Client: A phenylalanine sits just ahead of a run of glutamates in a loop of my target, a bacterial rhodanese-like domain-containing protein. What suits a site like that?

Target: MNIQGRIAGFGLLIGLLFWLPGCGQEAKKSGLVVVNVLDKELFDDCHIADSINIPLDELDQKMDKIAQNAEVVFYCSNYQCTGSEYAASKFRAKGFENVSVYEGGMAEWYQAGLPIKGDHLKAYLSKPSQKFEEEEPSSIPIITMEQLAKKMTLLR

Starting minibinder: RRFFFGGLSRREYLEYLLAEFPYHLPKLRRAVAKSPDGDEEIYERVVRRKLRRIARTARRILAQ

Consultant: The binder lays two helices and their adjoining loops across that stretch and the neighboring surface. All structures and binding outcomes here are predictions, not measurements.

Client: The first round mutates the binder with Phe4Asp, Glu20Arg, Arg53Gln and Arg60Ala. What happens?

Consultant: The modelled interaction gets stronger, and this becomes the best design so far. In the second helix, Gln53 trades a salt bridge with target Glu103 for a hydrogen bond to target Glu134, staying against target Phe132. Binder Asp4 hydrogen-bonds through its backbone to target Gln130. Positions 20 and 60 give up salt bridges, and no single mutation can take the credit.

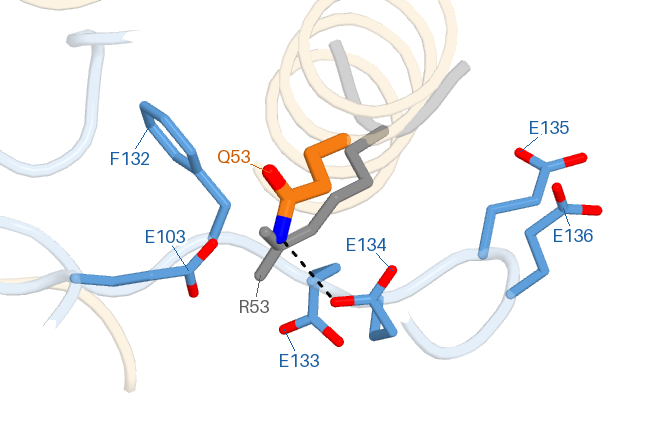
Arg53Gln near target Glu103 and Phe132 through Glu136, with the old side chain gray, the new one orange and target residues blue. Here and below, any dashes link polar atoms that lie close in one sampled model; the text follows the consensus of the predictions, so the two can differ.

Client: On that design, what about Lys34Arg and Asp39Phe?

Consultant: The pair is computed to be strongly unfavorable. Binder Lys34 normally pairs with target Asp57, and binder Asp39, between the helices, with target Tyr86 and Lys90. The variant cannot be placed reliably, so its contacts offer no explanation.

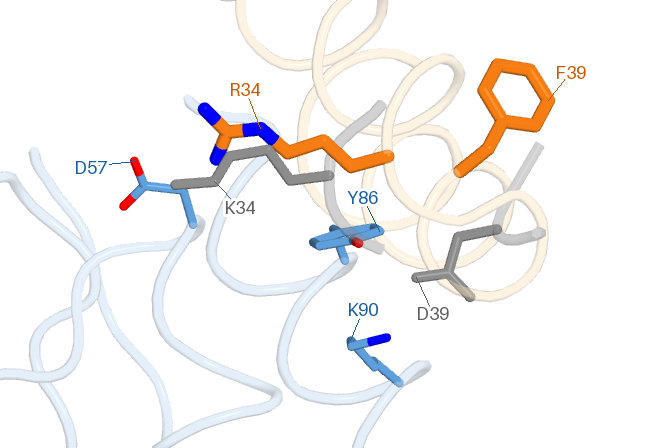
Asp39Phe and Lys34Arg overlaid on the earlier pose, with target Asp57, Tyr86 and Lys90.

Client: And Asp39Gly with Arg52Tyr?

Consultant: The modelled interaction is about unchanged, so neither is kept. Glycine gives up the bonds to target Tyr86 and Lys90, while tyrosine loses a salt bridge to target Glu136 but still touches Glu135. Those polar links seem dispensable, unless new packing elsewhere compensates.

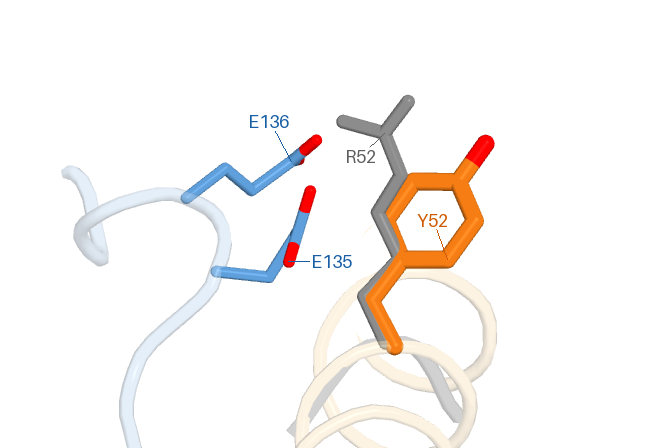
Arg52Tyr beside target Glu135 and Glu136.

Client: How do Phe3Ile and Gln53His fare?

Consultant: They are computed to be unfavorable. Binder residue 3 shifts from target Gln130 to Phe132. His53 rests against target Glu133, abandoning glutamine's contact with Phe132 and hydrogen bond to Glu134, which may explain the decline.

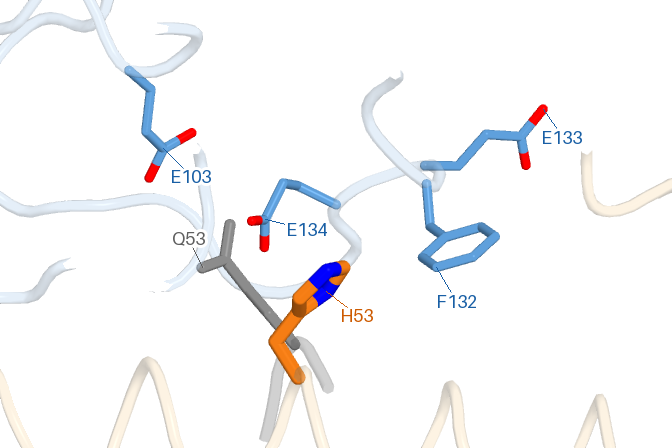
Gln53His with target Glu103, Phe132, Glu133 and Glu134.

Client: What about Arg2Glu and Phe3Tyr, in the opening loop?

Consultant: The modelled interaction strengthens, and both carry forward. Tyrosine's added hydroxyl lets residue 3 hydrogen-bond to target Glu133. Glu2 has no lasting partner, but binder Arg1 takes over the salt bridge to Glu133 and bonds to the target backbone at Lys131. The gain plausibly comes from this rearrangement.

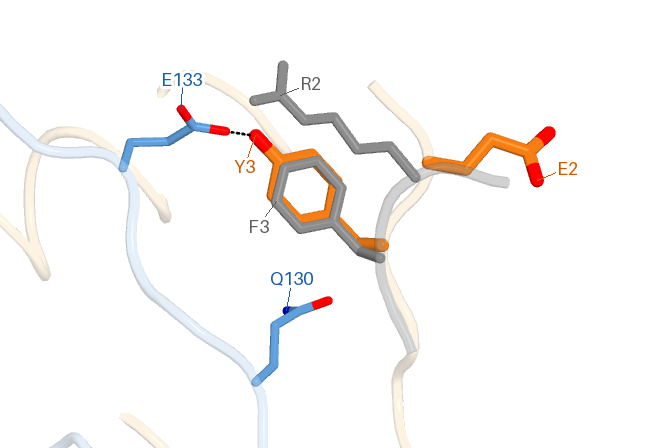
Phe3Tyr and Arg2Glu with target Gln130 and Glu133.

Client: Next come Leu8Met and Pro22Leu.

Consultant: These are computed to be favorable and join the best design so far. Met8 lies against target Pro128 just as leucine does, and residue 22 stays off the target. Elsewhere, binder Tyr16 and His24 gain hydrogen bonds to the target's Pro128 backbone and Ser77. Removing proline may settle the first helix, though that mutation isn't tested alone.

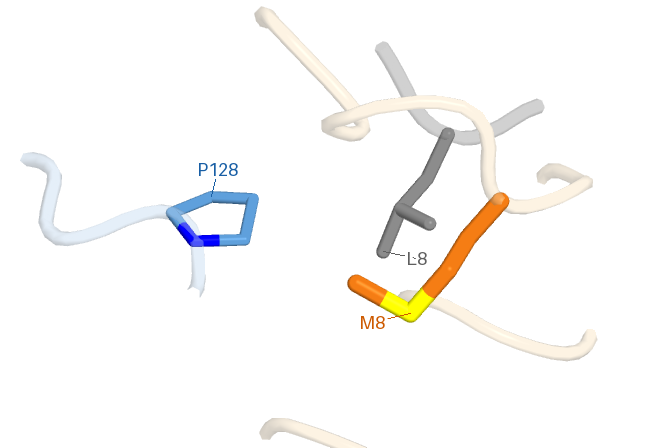
Leu8Met beside target Pro128.

Client: What do Leu17Ile and Arg20Ala do in the first helix?

Consultant: They are computed to be roughly neutral and aren't adopted. Ile17 retains target Phe132 and adds Gln80. Alanine also reaches target Gln80, suggesting that position 20 doesn't need arginine's length or charge.

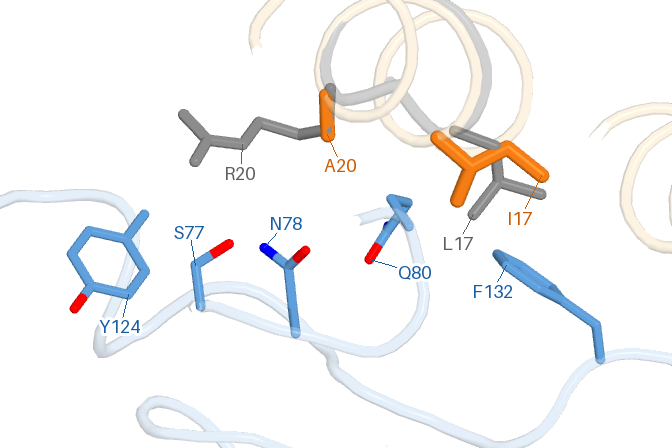
Arg20Ala and Leu17Ile with target Ser77, Asn78, Gln80, Tyr124 and Phe132.

Client: And His24Met, Lys27Arg, Lys50His and Thr57Val together?

Consultant: The modelled interaction gets weaker. Binder Lys50 reaches from the second helix to the target's Tyr79 backbone and Glu103; the shorter histidine loses both and bonds to target Glu85 instead. Nonpolar Met24 and Val57 drop hydrogen bonds to target Ser77 and the Glu133 backbone, while Arg27 preserves the salt bridge to target Asp39. The lost polar contacts are a likely cause.

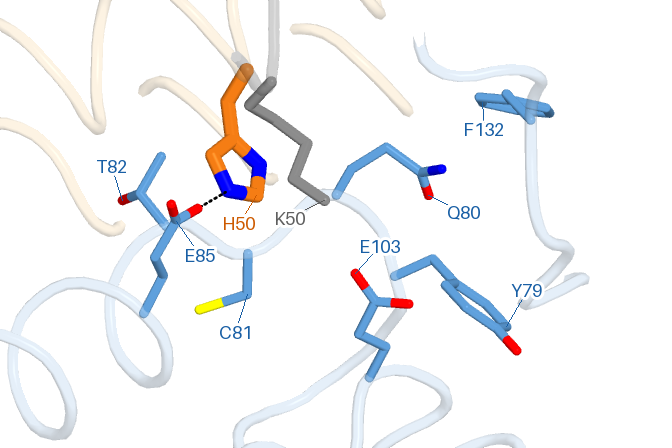
Lys50His with target Tyr79 through Thr82, Glu85, Glu103 and Phe132.

Client: How about Phe21Tyr with Asp39Arg?

Consultant: That round is computed to be very unfavorable. Binder Arg39 leaves target Tyr86 and Lys90 for Ala93, residue 21 moves from target Thr82 to Gln80, and the binder's opening loop loses its bonds to target Glu133. Since glycine is tolerated at 39, bulk or repulsion from Lys90 seems a likelier problem than the missing aspartate, although Tyr21 may contribute.

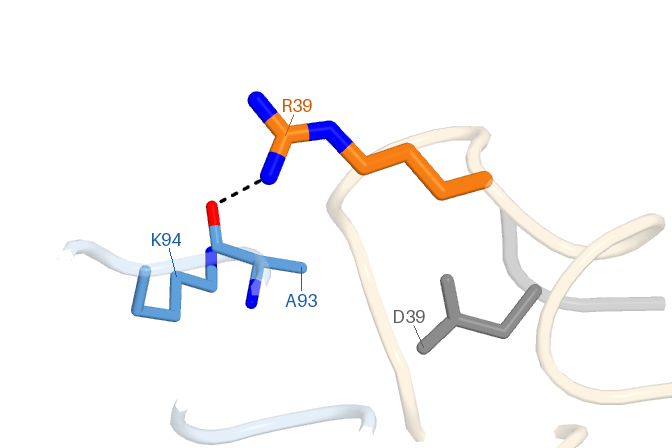
Asp39Arg with target Ala93 and Lys94, the old binder overlaid on the new pose.

Client: What follows from Asp4Tyr, Leu17Glu, Ser35Met and Ala60Leu?

Consultant: A much weaker modelled interaction. In the connecting loop, Met35 replaces serine's hydrogen bonds to target Asp60 and Lys90 with packing, and Tyr4 loses the backbone bond to target Gln130. Glu17 bonds to target Gln80 but puts a charge beside Phe132, which binder Leu60 now touches. The added contacts apparently fail to offset the losses.

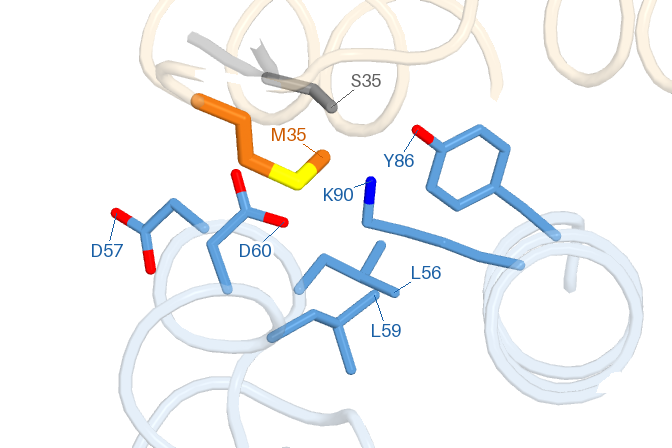
Ser35Met with target Leu56, Asp57, Leu59, Asp60, Tyr86 and Lys90.

Client: And Tyr23Val with Arg48Leu?

Consultant: The modelled interaction holds about level, so the best design so far stands. The original helix residues only graze target Leu42 and Glu136, and their replacements make no persistent contact, so probably little is at stake.

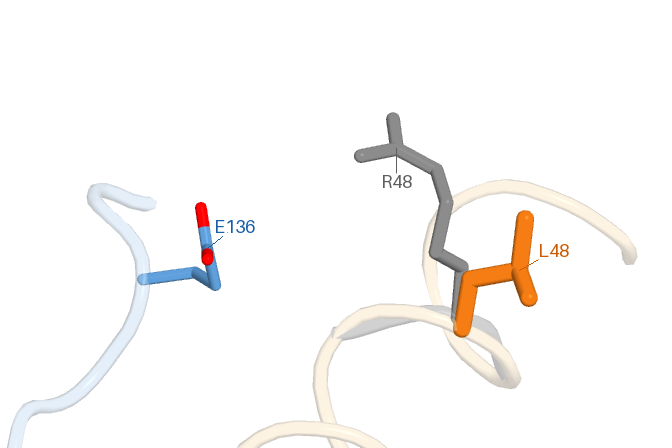
Arg48Leu near target Glu136.

Client: Now Arg20Thr, Ser35Lys, Asp37Tyr and Lys50Phe?

Consultant: The set is computed to be highly unfavorable. Lys35 loses serine's hydrogen bonds, and Tyr37 cannot reproduce aspartate's salt bridges with target Lys90 and Lys94. Phe50 touches target Gln80 and Cys81 but has no amino group for the Tyr79 backbone or Glu103. Charge pairing suffers in separate patches, so the blame may be shared.

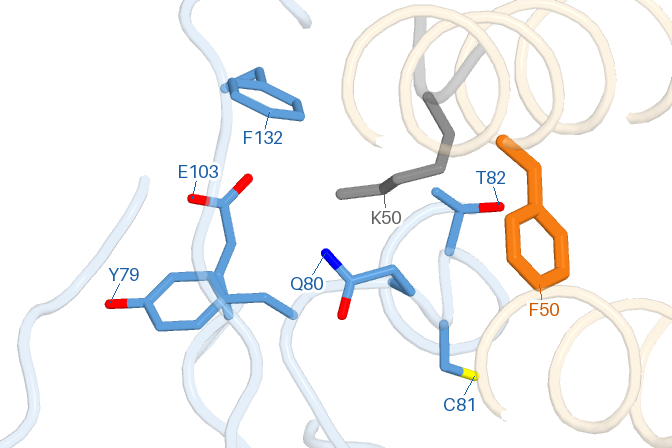
Lys50Phe with target Tyr79 through Thr82, Glu103 and Phe132.

Client: What about Tyr16Trp and His24Tyr?

Consultant: They are computed to make little difference and are left behind. Tyr24 preserves the hydrogen bond to target Ser77. Both new rings touch target Gln80, but Trp16 loses the bond to the target's Pro128 backbone. There seems to be room for larger aromatics, without a clear reward.

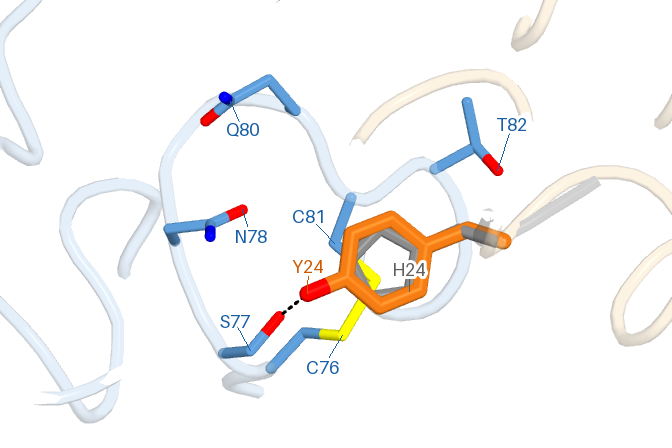
His24Tyr with target Cys76 through Asn78 and Gln80 through Thr82.

Client: Then Glu2Lys, Tyr16His, Asp37Asn and Arg49Ala?

Consultant: The modelled interaction gets far weaker. Binder Arg49, in the second helix, forms salt bridges with target Glu85, Glu103 and Glu134 and bonds to the Glu136 backbone; alanine reaches none of them. Neutral Asn37 also forfeits the bridges to target Lys90 and Lys94. His16 keeps tyrosine's contacts and Lys2 is peripheral, so positions 49 and 37 are the main suspects.

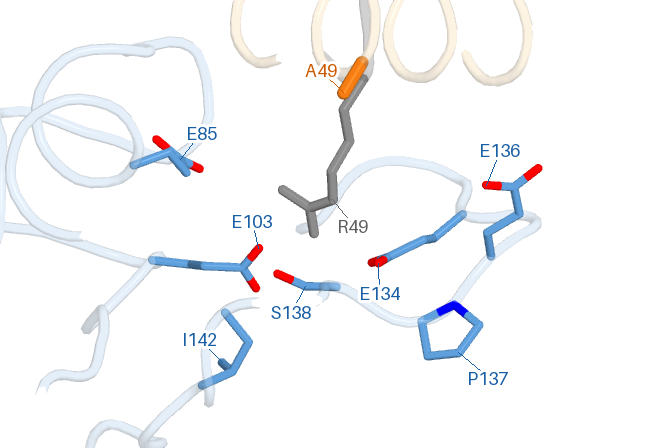
Arg49Ala with target Glu85, Glu103, Glu134, Glu136 through Ser138, and Ile142.

Client: How does Phe21Tyr do alongside Pro36Met?

Consultant: The combination is computed to be unfavorable. Met36 stays by target Asp60, now through a backbone hydrogen bond, while Tyr21 again leaves target Thr82 for Gln80. The recurring shift suggests that the hydroxyl fits poorly, though neither round isolates it.

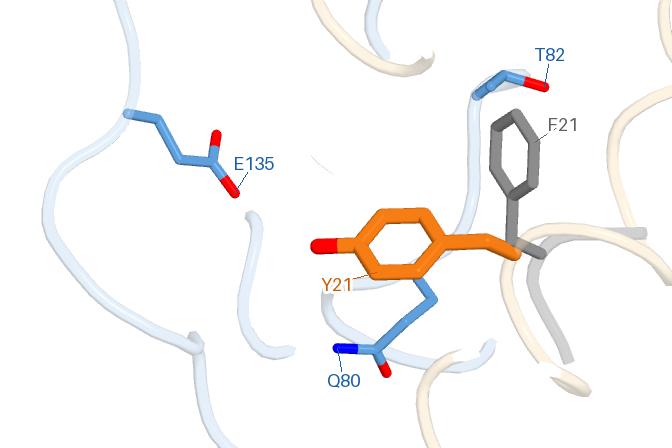
Phe21Tyr with target Gln80, Thr82 and Glu135.

Client: And Tyr3Phe, Asp4Phe, His24Asp and Val46Ile?

Consultant: The modelled interaction weakens greatly. The phenylalanines lose the opening loop's hydrogen bonds to target Glu133 and Gln130. Asp24 loses the bond to target Ser77 that histidine and tyrosine both make, perhaps because it is short and charged. Ile46 keeps valine's contacts and adds target Tyr86.

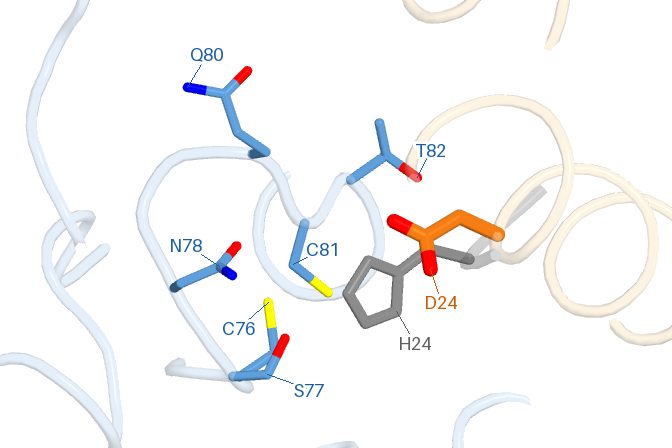
His24Asp with target Cys76 through Asn78 and Gln80 through Thr82.

Client: What of Leu28Ile and Ala31Phe in the first helix?

Consultant: These are computed to be unfavorable. Residue 28 moves off target Tyr86 toward Leu56, Thr82 and Gly83, while Phe31 extends to target Tyr86 and Lys90. Binder Pro36 loses target Asp60. The large ring may crowd a spot that alanine already fits.

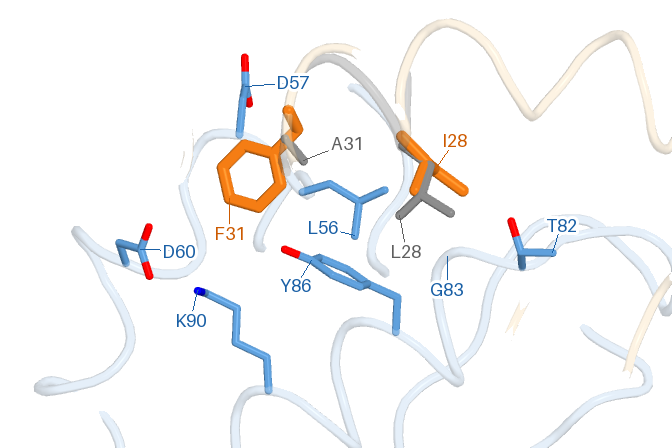
Ala31Phe and Leu28Ile with target Leu56, Asp57, Asp60, Thr82, Gly83, Tyr86 and Lys90.

Client: How about Leu17Tyr, Pro36Gln, Arg45Lys and Lys50Leu?

Consultant: Here the modelled interaction gets much weaker. Of lysine's target partners, Leu50 retains only Thr82. Gln36 loses target Asp60, whereas Tyr17 keeps target Phe132, and residue 45 has little contact to lose. The uncharged side chain at 50 is probably part of the cost.

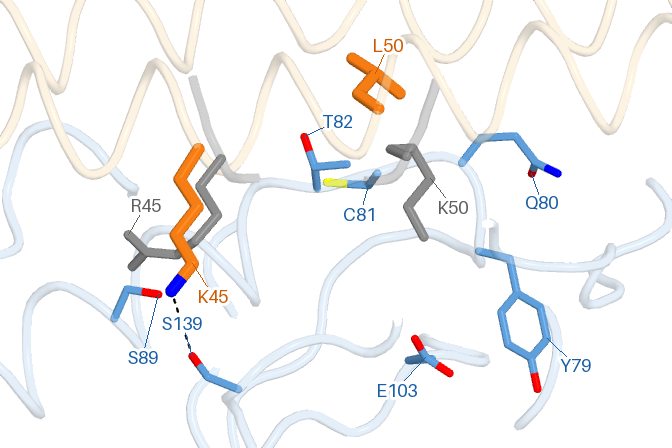
Lys50Leu and Arg45Lys with target Tyr79 through Thr82, Ser89, Glu103 and Ser139.

Client: And Lys50Leu with Lys34Tyr?

Consultant: The pair is computed to be unfavorable. Tyr34 touches target Asp57 without lysine's salt bridge. Leu50 meets target Thr82 and Phe132 but, like histidine and phenylalanine there, misses the Tyr79 backbone and Glu103. Packing seems a poor substitute for these polar links.

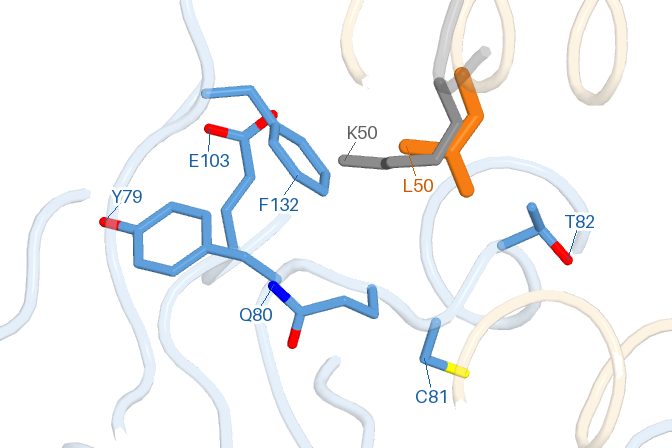
Lys50Leu with target Tyr79 through Thr82, Glu103 and Phe132.

Client: Which design comes out best overall?

Consultant: The one carrying Arg2Glu, Phe3Tyr, Phe4Asp, Leu8Met, Glu20Arg, Pro22Leu, Arg53Gln and Arg60Ala. Its modelled interaction is far stronger than the starting design's, and its interface is predicted with confidence.

Final sequence: REYDFGGMSRREYLEYLLARFLYHLPKLRRAVAKSPDGDEEIYERVVRRKLRQIARTARAILAQ

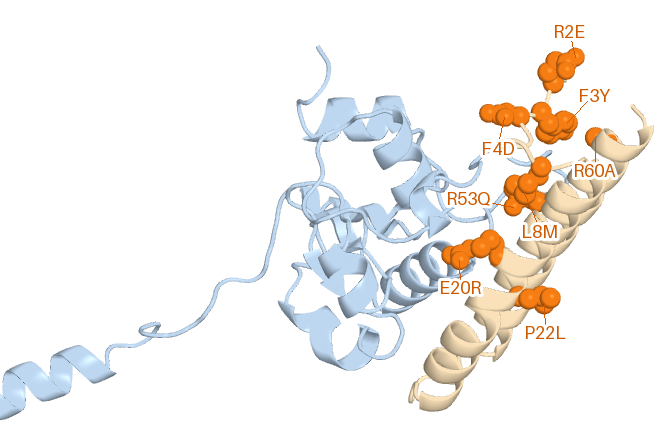
The final complex, with the target pale blue, the binder pale orange and side chains that differ from the start as orange spheres.

Client: So what does this target want from a binder?

Consultant: The predictions favor charges matched patch by patch, though grouped mutations make each assignment an inference. Long, positive Arg49 and Lys50 serve the acidic area around target Glu103, while binder Ser35 and Asp37 offer small polar and acidic partners around target Lys90 and Lys94. Along the target's Gln130 to Glu134 loop, they favor hydrogen bonding from binder Arg1, Tyr3, Gln53 and the Asp4 backbone.

In the first helix, they favor phenylalanine at 21 against target Thr82, leucine rather than proline at 22, a hydrogen-bonding ring at 24 for target Ser77, leucine at 28 against target Tyr86, and a small residue at 31. Binder positions 20, 23, 48 and 52 look more forgiving. The predictions argue against bulky or positive residues at binder position 39, and against trading the polar contacts at 35, 37, 49 and 50 for hydrophobic side chains.